Mutations in a minibinder against a Streptomyces DUF4352 protein

The target was a DUF4352 domain-containing protein from Streptomyces.

Target sequence: MRHRPGRLLGPLLVLLLVGAGPDGSGETVSLDGDRPGERVDVTLTRVVDPAGRADAERLVAVELRLENTGSVPYEDSPAPAAHLLDTAGQRFTGTAAATGAGPSLPETVSLDPGDSASGFVTFRVPEGAGLAAVQFALDAGLGDDVGQWSLS

Starting minibinder: MSVEELLLAFLFELYEKYKDDPNYFYEIAAEFKRHLREKYGGRVPRSTAKRAYLAFVREVRRRQ

Every structure and binding outcome here was predicted, not measured.

After p.Phe25Leu, the first trial, the binder was predicted to bind far more tightly than the starting design. In the binder's second helix, both Phe25 and Leu25 rested against target Thr93. The contacts alone did not explain the gain, though the smaller, branched leucine may have fitted that surface better. The mutation was carried forward.

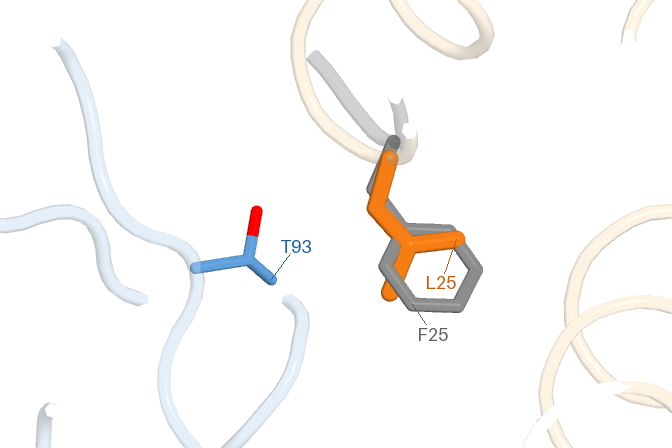
The p.Phe25Leu mutation beside target Thr93, with the old side chain gray, the new one orange and target residues blue. Each close-up shows one of several predicted models, with close polar atoms joined by dashes; a bond that most other predictions lack is treated as absent in the text.

Per the model, p.Lys33Trp probably impaired recognition of the target severely, and it was dropped. Binder Lys33, in the second helix, had lain against target Leu142. The variant could not be placed reliably, so crowding of that target loop by the rigid indole was only a guess.

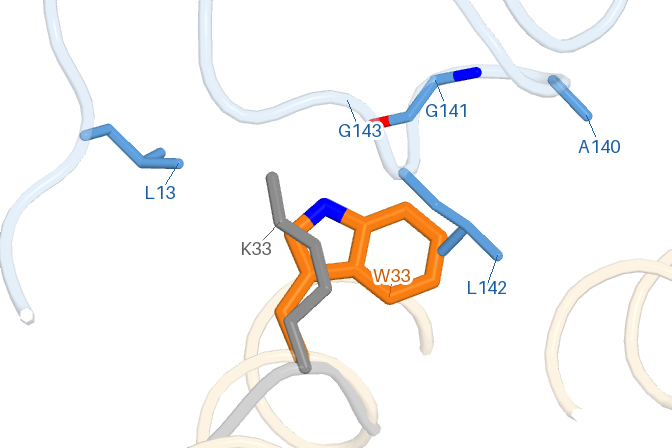
The p.Lys33Trp variant laid onto the earlier pose, with target Ala140, Gly141, Leu142 and Gly143.

The p.Asn23Ser variant was compared with the best design so far, and its predicted binding was judged better. Asn23, in a binder loop, had touched target Gln90 and Arg91. With serine the binder shifted and formed backbone-to-backbone hydrogen bonds from Ser23 to target Arg91 and from Pro22 to target Thr93, although binder Arg46 lost target Asp139 and Leu142. The shorter side chain perhaps let the loop settle along the target strand. Ser23 was kept.

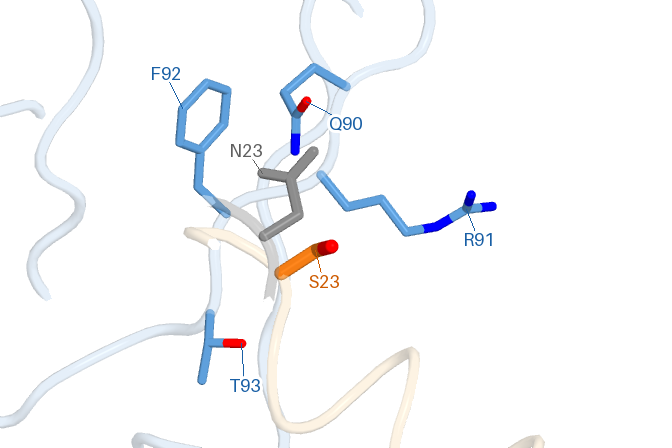
The p.Asn23Ser mutation with target Gln90, Arg91, Phe92 and Thr93.

Next, p.Tyr53Arg left the binder's modelled hold far looser. Like tyrosine, this third-helix arginine touched target Ala140 and Leu142, and it added hydrogen bonds to the target backbone at Pro80 and Ala140. However, binder Ser23 lost its backbone bond to target Arg91. Replacing a ring with a charge beside nonpolar residues may have cost more than the new bonds returned. Tyr53 stayed.

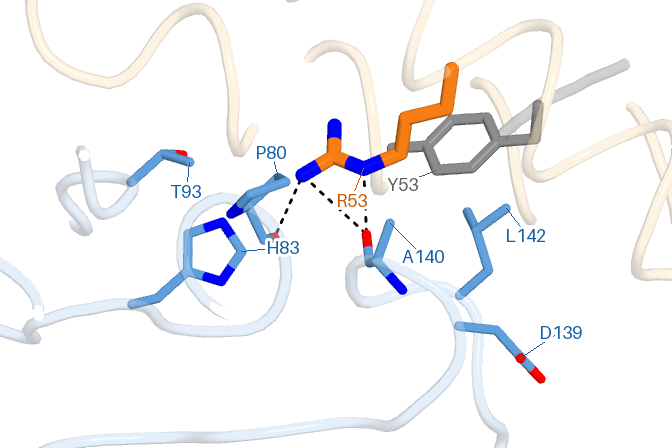
The p.Tyr53Arg mutation with target Pro80, Ala140 and Leu142.

The bottom line on p.Arg46Leu was poorer predicted binding, so it was set aside. Binder Arg46, in the third helix, had formed salt bridges with target Asp34 and Asp144. In a shifted pose, leucine touched target Asp34 and Asp139 but offered them no opposite charge, a plausible reason for the loss.

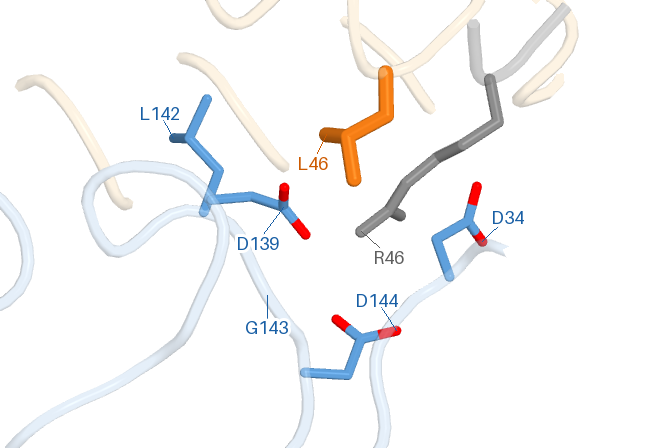
The p.Arg46Leu mutation with target Asp34, Asp139 and Asp144.

It seemed from the prediction that p.Tyr26Leu bound far less strongly than the best design so far. This second-helix position still met target His83 and Arg91, but its backbone hydrogen bond to His83 disappeared, as did that from binder Leu25 to target Thr93. Histidine and arginine both have flat groups, which probably suited an aromatic partner better. Tyr26 was retained.

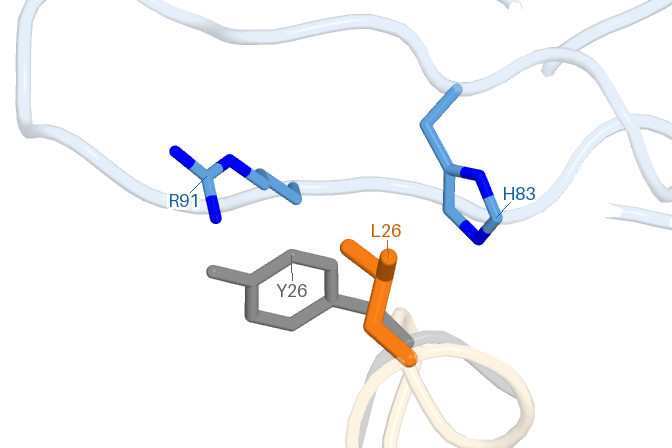
The p.Tyr26Leu mutation with target His83 and Arg91.

After p.Lys50Ile, the binder was expected to bind about as before. Binder Lys50, in the third helix, had made salt bridges with target Asp34, Glu38 and Asp139, whereas isoleucine simply leaned on Asp34 and Asp139. Those bridges may have barely repaid the cost of stripping water from the charges. The mutation was not adopted.

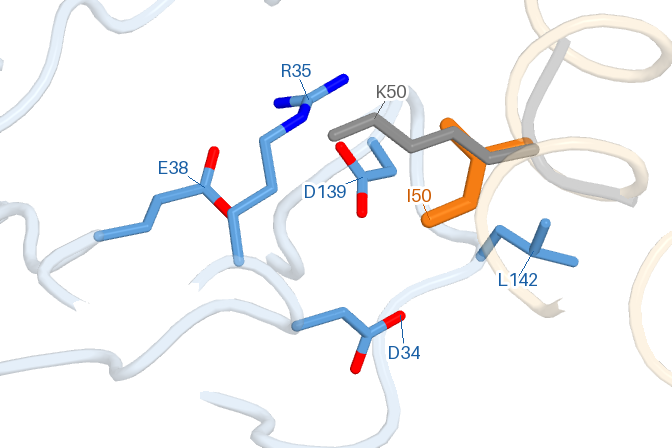
The p.Lys50Ile mutation with target Asp34, Glu38 and Asp139.

According to the model, p.Ala29Asp probably did great harm to recognition, and it was discarded. Binder Ala29, in the second helix, had only grazed target Gly141 and Leu142. No dependable placement emerged for the variant, but a carboxylate would presumably be poorly accommodated next to a leucine and backbone carbonyls.

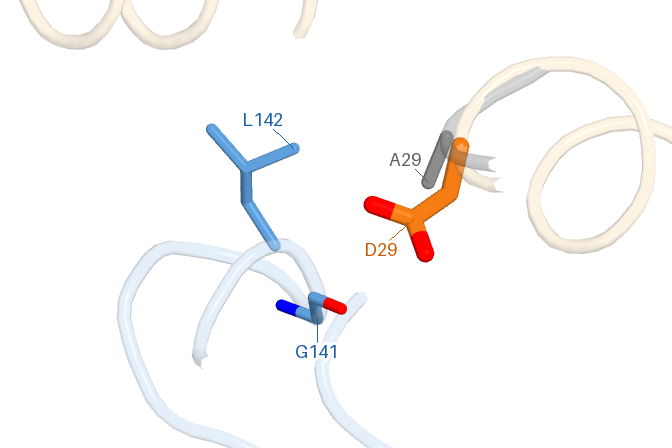
The p.Ala29Asp variant laid onto the earlier pose, with target Gly141 and Leu142.

The p.Arg37Lys variant was weighed against the best design so far, and its computed binding was about equivalent. This second-helix swap preserved the charge, and neither side chain engaged the target consistently. The binder kept Arg37.

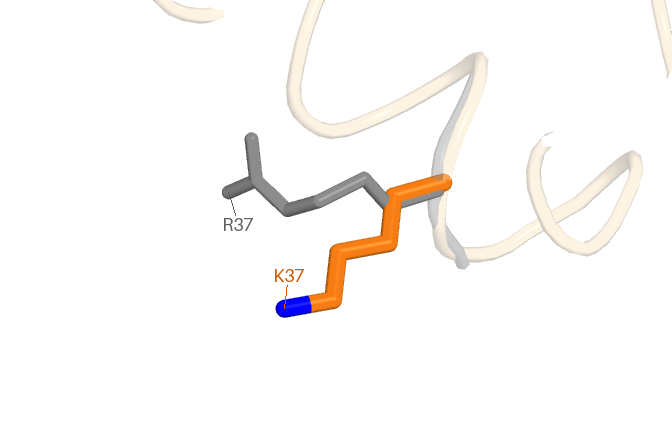
The p.Arg37Lys mutation, with no target residue near enough to draw.

The p.Tyr24Leu mutation left the predicted hold roughly as it was. Binder Tyr24, early in the second helix, had touched target Thr93, while leucine found no lasting partner. The pose moved, and the neighboring binder loop traded its backbone pairing for other hydrogen bonds from Ser23 to target Gln90 and Arg91, perhaps in compensation. Tyr24 remained.

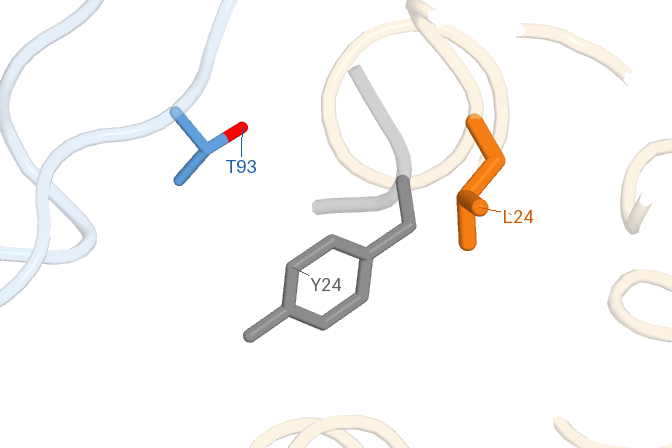
The p.Tyr24Leu mutation with target Thr93.

For p.Tyr26Trp, the upshot was essentially unaffected predicted binding. Tryptophan preserved tyrosine's contacts with target His83 and Arg91, including the backbone hydrogen bond, and also reached target Gln135. Set beside the leucine result, this suggested that an aromatic face mattered more than extra reach. It was not carried forward.

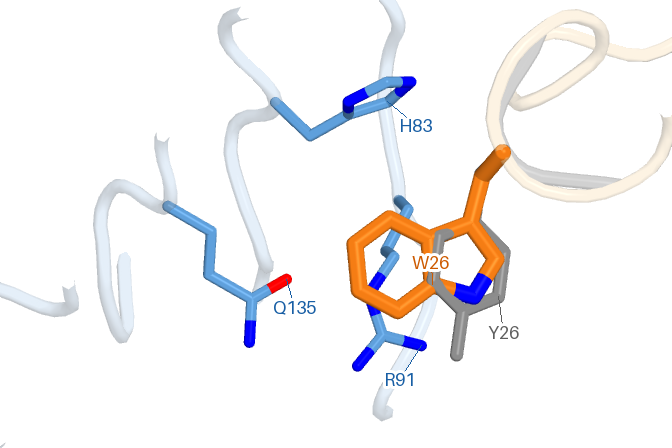
The p.Tyr26Trp mutation with target His83, Arg91 and Gln135.

The p.Leu54Pro variant appeared in the model to bind far less strongly and was rejected. Binder Leu54 had contacted target Asp139, while proline met target Ser77 and Ala140 in a shifted pose. Proline lacks the amide hydrogen that helical bonding needs, so it probably strained the third helix.

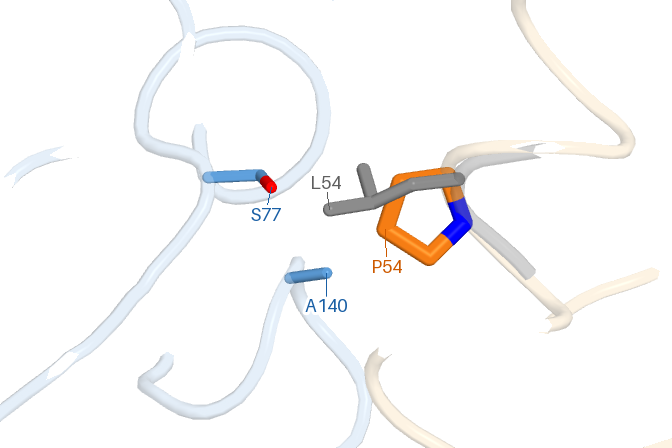
The p.Leu54Pro mutation with target Ser77 and Ala140, the old binder laid onto the new pose.

After p.Ala29Leu, the binder was predicted to bind more tightly. Leucine nestled against target Gly141 and Leu142, which alanine had scarcely reached. The binder repositioned, losing its loop's backbone pairing, while its Lys33 gained hydrogen bonds to the target backbone at Gly141 and Gly143. Together with the aspartate result, this pointed to a gap best filled by a nonpolar side chain. Leu29 was kept.

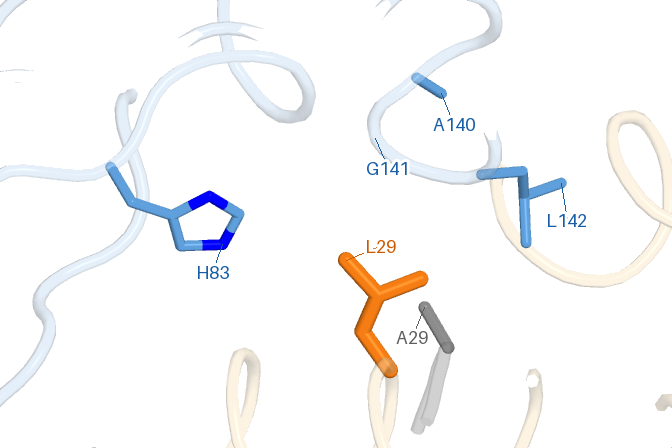
The p.Ala29Leu mutation with target His83, Ala140, Gly141 and Leu142.

Per the model, p.Arg58Asn probably left recognition intact. Binder Arg58, in the third helix, had formed a salt bridge with target Glu107, and asparagine made no persistent contact. The bridge apparently contributed little, but with nothing gained, Arg58 stayed.

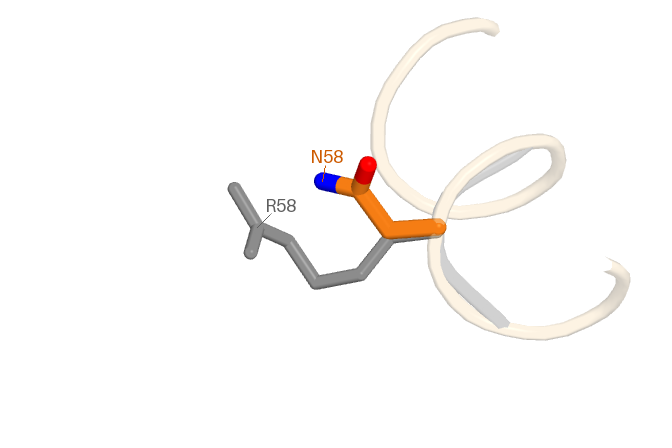
The p.Arg58Asn mutation, the old binder laid onto the new pose, with no target residue near enough to draw.

Set against the best design so far, p.Ser2Lys was judged about equal in predicted binding. Neither residue, in the loop at the binder's amino terminus, held on to the target, and a new contact between binder Ser23 and target Arg91 made no evident difference. Ser2 was retained.

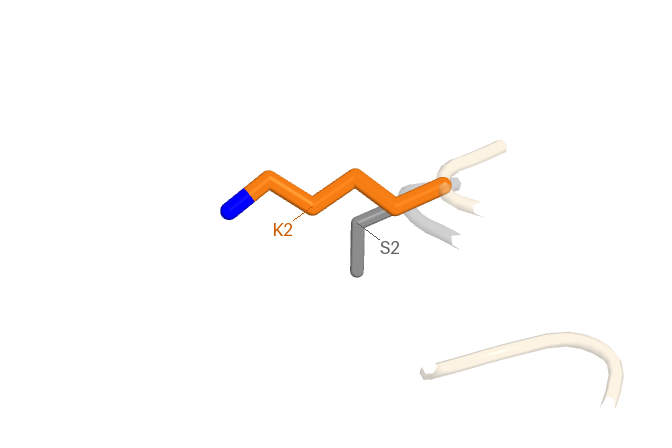
The p.Ser2Lys mutation, with no target residue near enough to draw.

Tried again with Leu29 in the binder, p.Tyr26Trp left the modelled hold much as it was. Either ring lay against target His83 and Arg91, supporting the idea that the two aromatics were interchangeable here. The binder kept Tyr26.

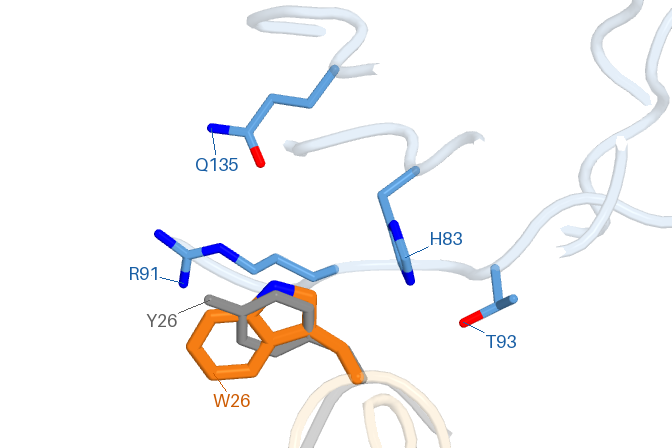
The p.Tyr26Trp mutation with target His83, Arg91, Thr93 and Gln135.

The bottom line on p.Tyr53Met was far poorer predicted binding, and it was dropped. Binder Tyr53 had by then only brushed target Pro80 and Ala140. Methionine contacted Ala140, but the pose changed, breaking the hydrogen bond from binder Lys33 to target Gly143 and the salt bridge from binder Arg46 to target Asp34. Since arginine had also fared badly, the rigid ring may have supported the interface more than its light contacts implied.

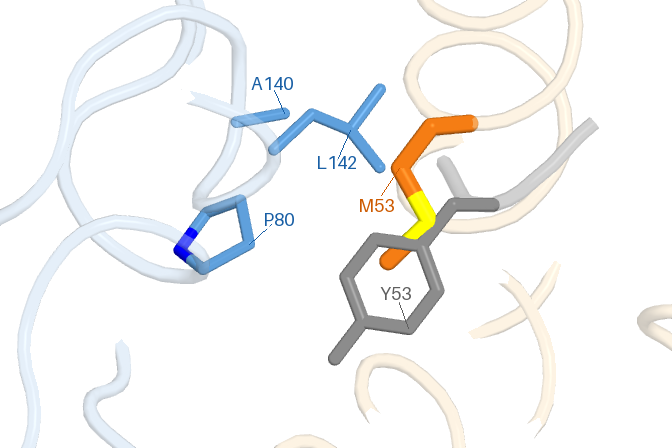
The p.Tyr53Met mutation with target Pro80, Ala140 and Leu142.

The best design overall combined p.Asn23Ser, p.Phe25Leu and p.Ala29Leu. It had a confidently modelled interface and was predicted to bind far better than the start.

Final sequence: MSVEELLLAFLFELYEKYKDDPSYLYEILAEFKRHLREKYGGRVPRSTAKRAYLAFVREVRRRQ

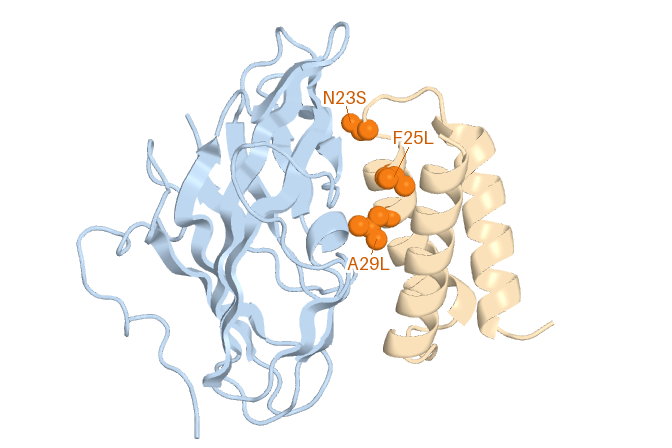
The whole final complex, with the target pale blue, the binder pale orange and the mutated side chains as orange spheres.

Against this target, the predictions favored a binder that covered both the strands bearing His83, Arg91 and Thr93 and the loop around Leu142. On the strand side, they preferred a small serine at binder position 23, leucine over phenylalanine at 25, and tyrosine or tryptophan at 26. Around the target loop, they favored nonpolar binder Leu29, flexible Lys33 and aromatic Tyr53, alongside Phe32, which was never varied. They also favored positively charged binder Arg46 facing the target's aspartates, whereas the salt bridges of binder Lys50 and Arg58 each seemed dispensable. The binder changes to avoid were aspartate at 29, tryptophan at 33, leucine at 46, proline at 54, and loss of the ring at 26 or 53.